# Point mutations in a nanobody directed at an EF-Tu/IF-2/RF-3 family GTPase

The target was an EF-Tu/IF-2/RF-3 family GTPase from Gammaproteobacteria.

Target sequence: PERVIDKPFLLPIEDVFSISGRGTVVTGRVERGIIKVGEEVEIVGIKETQKSTCTGVEMFRKLLDEGRAGENVGVLLRGIKREEIERGQVLAKPGTIKPHTKFESEVYI

Starting nanobody, numbered sequentially rather than by an antibody scheme: DVQLQESGGGLVQAGGSLRLSCAASGSILSFLSTGWWRQAPGKEREFVARINILGIIDLADSVKGRFTISIDSAENTLALQMNRLKPEDTAVYYCFAEGRSDYWGQGTQVTVSS

The predicted pose of the binder on its target:
Amino acid sequence: PERVIDKPFLLPIEDVFSISGRGTVVTGRVERGIIKVGEEVEIVGIKETQKSTCTGVEMFRKLLDEGRAGENVGVLLRGIKREEIERGQVLAKPGTIKPHTKFESEVYI
Amino acid sequence: DVQLQESGGGLVQAGGSLRLSCAASGSILSFLSTGWWRQAPGKEREFVARINILGIIDLADSVKGRFTISIDSAENTLALQMNRLKPEDTAVYYCFAEGRSDYWGQGTQVTVSS
């Protein structure tokens, strides 16, 4: 069976911060897949879909190369202002979430 | 699933100090945020302090300059250092963690006498 980590990256955004010296960071739990530094992401939902690049992954002030399903992380985003993102949107692998499609319901233990 | 256990409450004179601890059954570093709320008799539960996964600390205005929140990763505990305590700080203090859902401890009583 397909493991959650093998599915396309998805991270429901819990909070958004503007951090001096680092720019815009979103926080949340990686629901599925992996996000790696350097990868493109889409910011989907509520507003028109935007594209950005993951410039960093952070856990408790420790910079990581990636964030994996099940982990709570901060994801640094290139070229996006804090005001352009809000809680309730998701970060996703490009082309994997349609803005008008009902968000997939997940059951977690 | 996740269990939080507070300790360190008690009776202290105004101007005194107490240190509260919260032990978690899972890794304390794995939550989106952890913190403290308090509830005095007849009042709503109110926010005290929070530290999030980025290390960003939020403190209620009423405790700024007096309370410090920290995580001891070696002991896997969340701490609240409470200095210059006032009678108004008397309350049950609850450990809180935000993860897949909201988790609360059972609370520890802090009583500050005049």
């Amino acid at each position: 069976p397909e493991r959650v980590i093998d599915k396309p990256f998805l991270l429901p955004i819990e909070d958004v911060f503007s951090i001096s010296g680092r720019g815009t960071v979103v926080t949340g739990r990686v629901e599925r897949g992996i996000i790696k530094v350097g990868e493109e992401v889409e910011i989907v939902g509520i507003k028109e879909t935007q594209k950005s690049t993951c410039t960093g992954v952070e856990m408790f002030r420790k910079l990581l190369d990636e964030g994996r399903a099940g982990e709570n992380v901060g994801v640094l985003l290139r070229g996006i202002k804090r005001e352009e993102i809000e809680r309730g949107q998701v970060l996703a692998k490009p082309g994997t979430i349609k803005p008008h499609t009902k968000f997939e319901s997940e059951v977690y233990i | 699933d996740v269990q939080l256990q507070e300790s360190g409450g008690g009776l202290v004179q105004a101007g005194g100090s107490l240190r509260l601890s919260c032990a978690a059954s899972g890794s304390i570093l794995s939550f989106l945020s952890t913190g403290w709320w308090r509830q005095a008799p007849g009042k709503e539960r109110e926010f005290v302090a929070r530290i999030n996964i980025l290390g960003i600390i939020d403190l209620a205005d009423s405790v700024k300059g007096r309370f410090t929140i920290s995580i001891d990763s070696a002991e896997n505990t969340l701490a609240l250092q409470m200095n210059r305590l006032k009678p108004e700080d008397t309350a049950v203090y609850y450990c809180f963690a935000e993860g897949r859902s909201d988790y609360w401890g059972q609370g520890t009583q802090v009583t500050v006498s005049s």

All structures and outcomes described here were computational predictions, and none was measured in the laboratory.

## Design 1: G55D

In the starting binder, Gly55 of CDR2 only grazed the target's Arg61. In the G55D mutant, predicted binding was enhanced, and this design became the template, the sequence on which further mutations were made. Asp55 formed a salt bridge with Arg61 and lay against target Phe60, as did the binder's Ile53. Placing a carboxylate beside the positively charged arginine probably accounted for the gain.

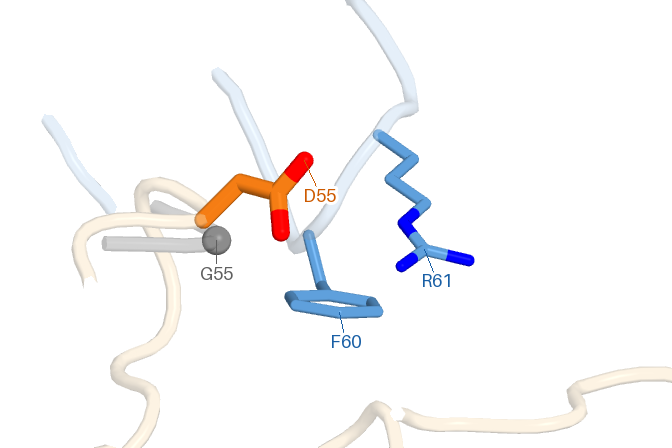
G55D beside target Phe60 and Arg61, with the old side chain in gray, the new one in orange and target residues in blue. Dashes in these pictures mark polar contacts in a single prediction; the text follows the consensus of the predictions, so the two can differ.

## Design 2: N52V

Asn52, also in CDR2, made only marginal contact with target Phe17 and Phe60. Owing to N52V, the complex was predicted to weaken greatly, and the template was kept. The variant could not be placed reliably on the target. The sparse contacts of the asparagine did not explain why valine was so costly in this template.

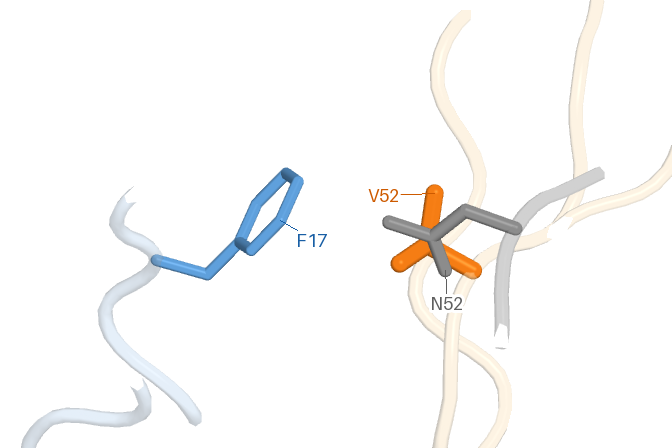
N52V beside target Phe17.

## Design 3: E98K

Glu98 in CDR3 lay near another negative charge, the target's Glu14. The E98K variant was predicted to bind far better and became the template. Lys98 had a like-charged neighbour of its own in target Arg87, and the binder's Ile53 lost contact with target Phe60. Relief of the repulsion with Glu14 presumably outweighed both costs.

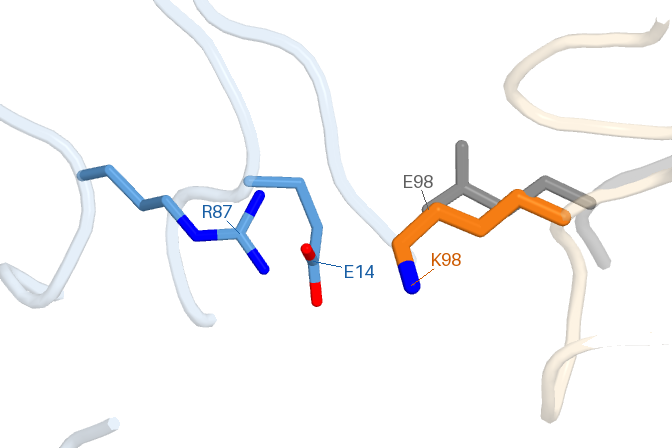
E98K with target Glu14 and Arg87.

## Design 4: D55E

In the template, Asp55 of CDR2 rested against target Phe60 and Arg61 and formed a salt bridge with the latter. D55E left the nanobody a weaker binder in the prediction and was not retained. Glu55 preserved the salt bridge and the Phe60 contact, and binder Ile53 regained Phe60, but the packing against Arg61 was gone. The additional methylene may have kept the charges paired while loosening the fit.

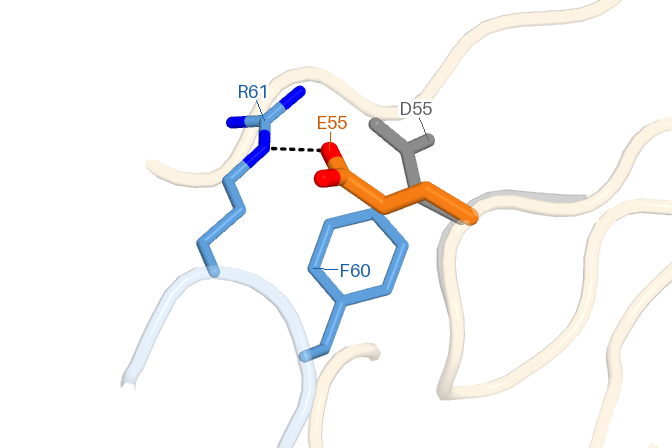
D55E with target Phe60 and Arg61.

## Design 5: L32V

Leu32 of CDR1 sat against a patch formed by target Glu14, Thr27, Gly28 and Asn72. With L32V, predicted affinity went down, so leucine stayed. Val32 reached only Glu14 and Thr27.

The surrounding interface also shifted. Binder Leu29 and Phe31 gained backbone hydrogen bonds to target Asn72, and binder Asn52 met target Phe17, while binder Ile51, Ile53 and Leu54 parted from target Phe60, Met59 and Thr27, respectively. Valine was probably too short to fill the site without disturbing its neighbours.

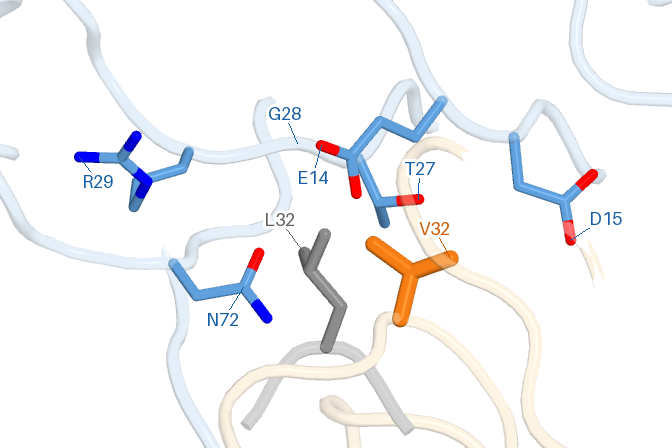
L32V among target Glu14, Thr27, Gly28 and Asn72.

## Design 6: L32N

This mutation put a polar amide of similar size in place of the binder's Leu32, at the same patch around target Thr27 and Gly28. The outcome of L32N was a large loss of predicted binding, and it was discarded. No dependable bound arrangement emerged. Burying an amide costs its hydrogen bonds to water, and this site may have offered no suitable replacements.

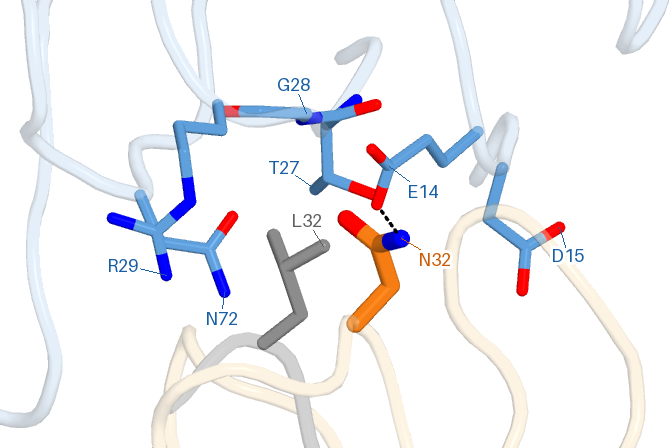
L32N with target Glu14, Thr27, Gly28 and Asn72.

## Design 7: L32F

Phenylalanine kept binder position 32 hydrophobic but introduced a ring where leucine had met target Glu14, Thr27, Gly28 and Asn72. In the L32F mutant, computed binding was sharply diminished, and the template stood. The binder's position on the target was uncertain. Hydrophobicity alone seemed insufficient, perhaps because a broad, rigid ring could not follow the surface as leucine did.

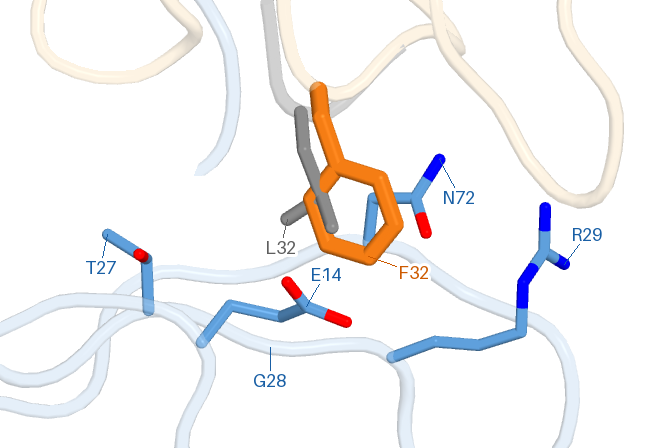
L32F beside target Glu14, Thr27, Gly28 and Asn72.

## Design 8: G99V

Gly99 in CDR3 scarcely reached the target's Asn72. Owing to G99V, the modelled complex strengthened, and the mutation joined G55D and E98K in the template. Val99 made a backbone hydrogen bond to Asn72. Binder Ile53 and Arg100 settled against target Phe60 and Arg29, respectively, although binder Asp55 left Phe60. Since valine allows fewer backbone conformations than glycine, it may have held the loop in a shape suited to the new bond.

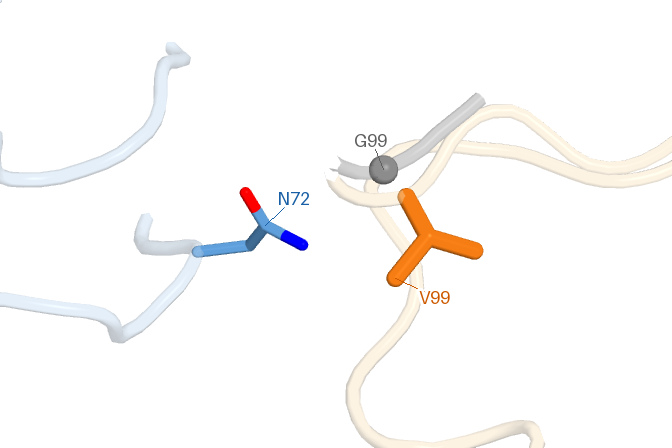
G99V beside target Asn72.

## Design 9: I56H

Ile56 of CDR2 covered two hydrophobic strand residues of the target, Phe17 and Ile19. The I56H variant was expected to bind far worse and was set aside. His56 still touched Phe17 but no longer Ile19. The flat, more polar imidazole was probably a poor substitute for a branched hydrocarbon on this nonpolar surface.

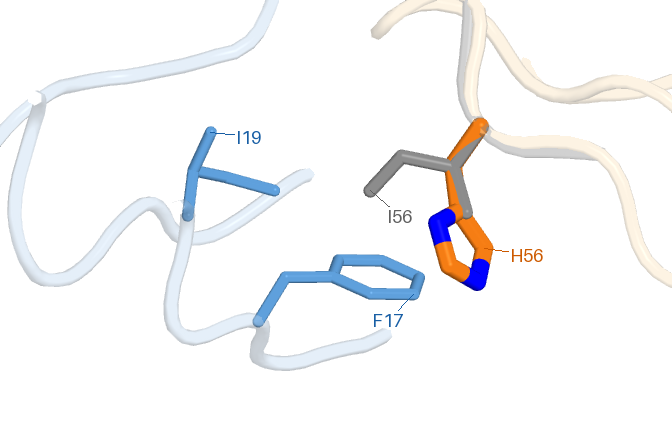
I56H with target Phe17 and Ile19.

## Design 10: L32Y

In the template carrying Val99, the binder's Leu32 contacted target Thr27, Gly28 and Asn72. L32Y left the nanobody a much weaker predicted binder and was not carried forward. The model yielded no trustworthy complex from which to read contacts. Tyrosine plausibly shared the shape problem of phenylalanine, with a hydroxyl to accommodate as well.

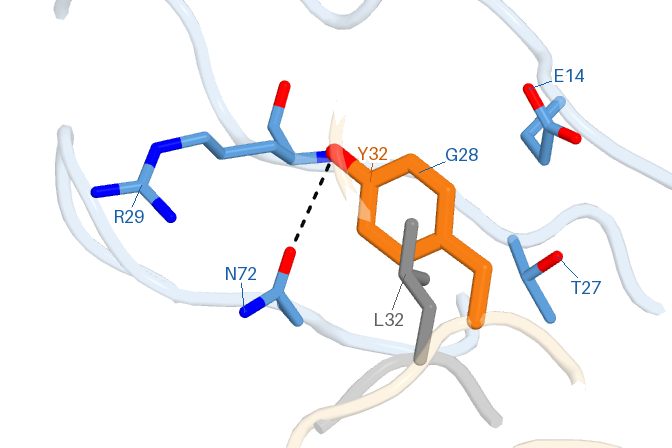
L32Y with target Thr27, Gly28 and Asn72.

## Design 11: L32F

Phenylalanine again replaced the CDR1 leucine lying against target Thr27, Gly28 and Asn72, now with Val99 present in the binder. Predicted affinity fell steeply with L32F, and the template was unchanged. This time the complex could be modelled, and Phe32 touched all three residues along with target Glu14. The contacts therefore did not explain the loss, although the ring may have reached these partners with a strained fit.

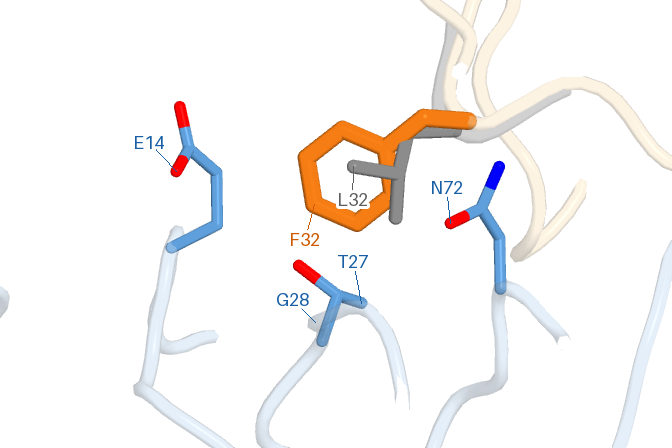
L32F among target Glu14, Thr27, Gly28 and Asn72.

## Design 12: L54G

Leu54 of CDR2 spread across the target's strands, touching Phe17, Ile19, Val25, Thr27 and Glu58. The outcome of L54G was a severe loss of computed binding, so leucine was retained. The variant had no well-defined placement on the target. Removing the side chain presumably uncovered a largely hydrophobic surface, and glycine may also have made the loop too flexible.

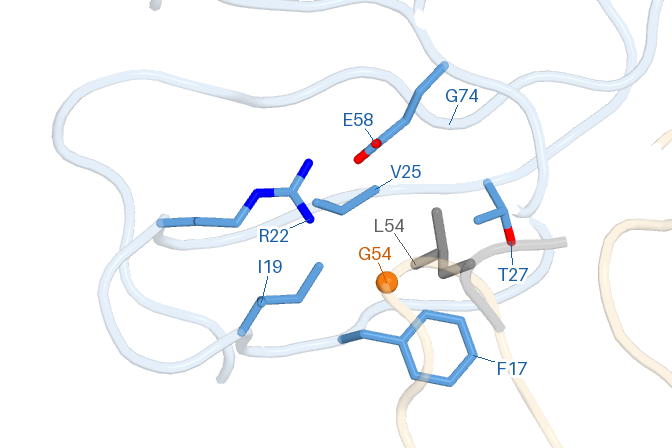
L54G with target Phe17, Ile19, Val25, Thr27 and Glu58.

## Design 13: D55I

At this stage, the binder's Asp55 lay along target Arg61 and paired with its charge. In the D55I mutant, predicted binding was diminished, and aspartate remained in the template. Ile55 touched target Phe60 and Arg61 but could form no salt bridge, and binder Lys98 again approached the like charge of target Arg87. Together with D55E, this suggested that the position benefited from both a negative charge and a short side chain.

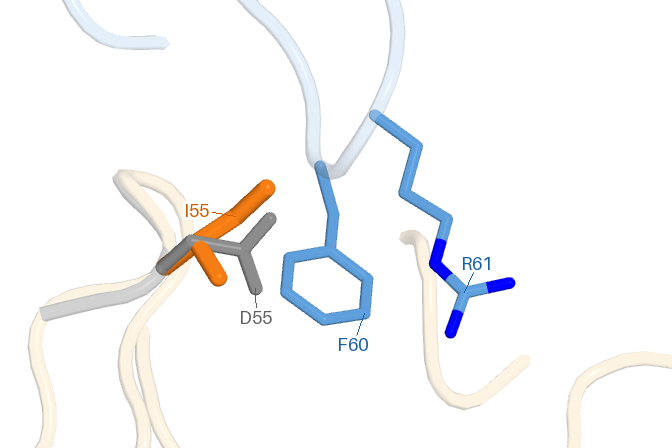
D55I beside target Phe60 and Arg61.

## Design 14: N52V

Asn52 of CDR2, still only brushing target Phe17 and Phe60, was changed to valine in a template that had acquired E98K and G99V since design 2. Owing to N52V, the complex was predicted to strengthen, and this design became the template.

Val52 packed against Phe17. Salt bridges appeared from binder Arg50 to target Asp15 and from binder Lys98 to target Glu14, and framework Ile71 met target Arg61. In exchange, binder Ile51 left Phe60, and binder Ile53 lost its contact with target Thr27 and its main-chain hydrogen bond with Phe60. The contrast with design 2 suggested that valine depended on one or both CDR3 mutations, whose contributions were not separated.

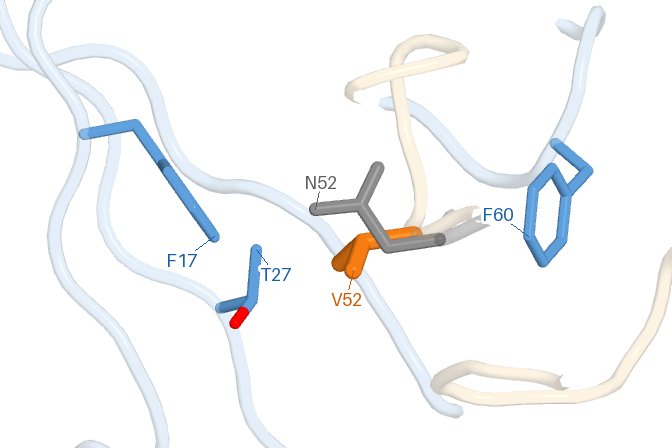
N52V with target Phe17, Thr27 and Phe60.

## Design 15: R50P

Arg50 of CDR2 supplied the new salt bridge to target Asp15. The R50P variant was predicted to bind far worse and was dropped. No credible binding geometry was obtained. Proline removed the positive charge and, having a constrained backbone with no amide hydrogen, may also have distorted the base of CDR2.

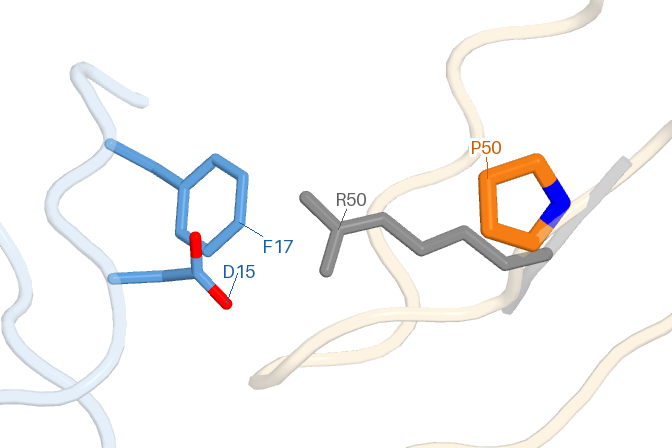
R50P laid onto the earlier design's pose, with target Asp15 and Phe17.

## Design 16: R100Q

Arg100 in CDR3 rested against target Arg29 despite their shared positive charge. R100Q left the nanobody about as good a binder in the prediction, and the template kept arginine. Gln100 maintained the contact without the like-charge pairing. Either the repulsion was minor, or its removal was offset by a less favorable fit.

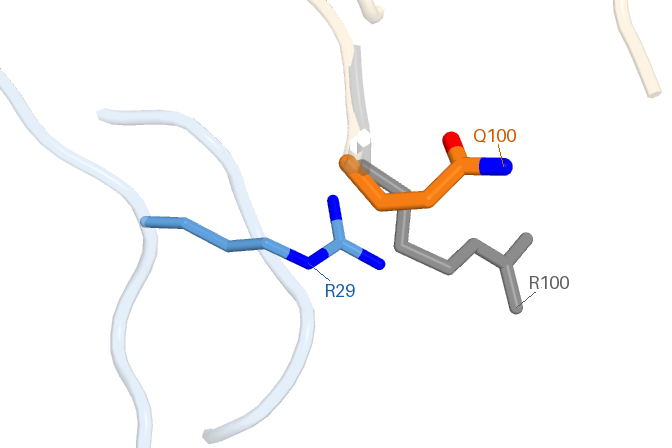
R100Q beside target Arg29.

## Design 17: L32D

Aspartate replaced the binder's Leu32, which in this template touched target Glu14, Thr27, Gly28 and Asn72. Computed affinity dropped greatly with L32D, and the mutation was rejected. The prediction did not settle on a reliable complex. A carboxylate was probably costly to bury here and may also have been repelled by Glu14.

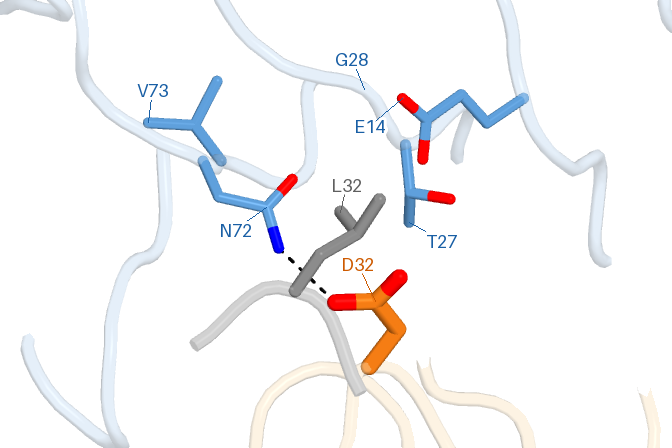
L32D with target Glu14, Thr27, Gly28 and Asn72.

## The combination of N52V, G55D, E98K and G99V

Design 14 was the best overall. It carried these four mutations, had a confidently modelled interface and was predicted to bind far better than the starting nanobody.

Final sequence: DVQLQESGGGLVQAGGSLRLSCAASGSILSFLSTGWWRQAPGKEREFVARIVILDIIDLADSVKGRFTISIDSAENTLALQMNRLKPEDTAVYYCFAKVRSDYWGQGTQVTVSS

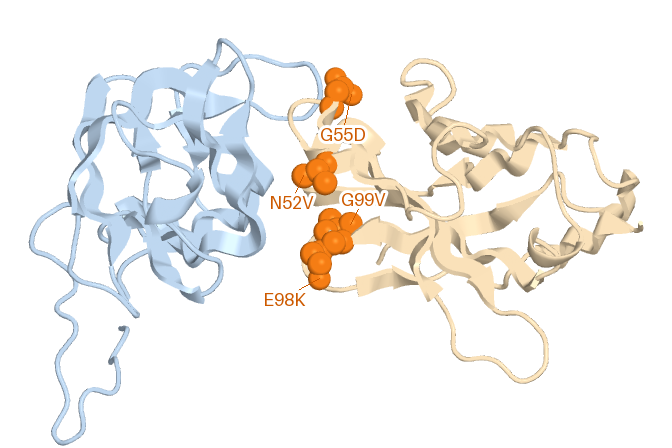
The whole final complex, with the target in pale blue, the binder in pale orange and the side chains that differ from the start as orange spheres.

## What the predictions favored

The predictions favored aliphatic side chains against the target's strands: binder Leu32 on the patch around Thr27 and Gly28, Leu54 against Ile19 and Val25, and Ile56 across Phe17 and Ile19. Valine at binder position 52 added to the cover of target Phe17, but helped only once CDR3 had changed. Binder Leu29, Ile53 and Ile71 also surrounded target Phe60, and binder Ser30 made a backbone hydrogen bond to target Asn72, although these positions were never varied.

Around these contacts, complementary charges were preferred, with binder Asp55 facing target Arg61, Lys98 facing Glu14, and Arg50 facing Asp15. In CDR3, valine was favored over glycine at position 99, which made a backbone hydrogen bond to target Asn72, while position 100 accepted arginine or glutamine about equally.

The predictions argued against shorter, polar, charged or aromatic replacements for the binder's Leu32, and against proline at 50, glycine at 54, glutamate or isoleucine at 55, histidine at 56, and glutamate at 98 beside the target's Glu14.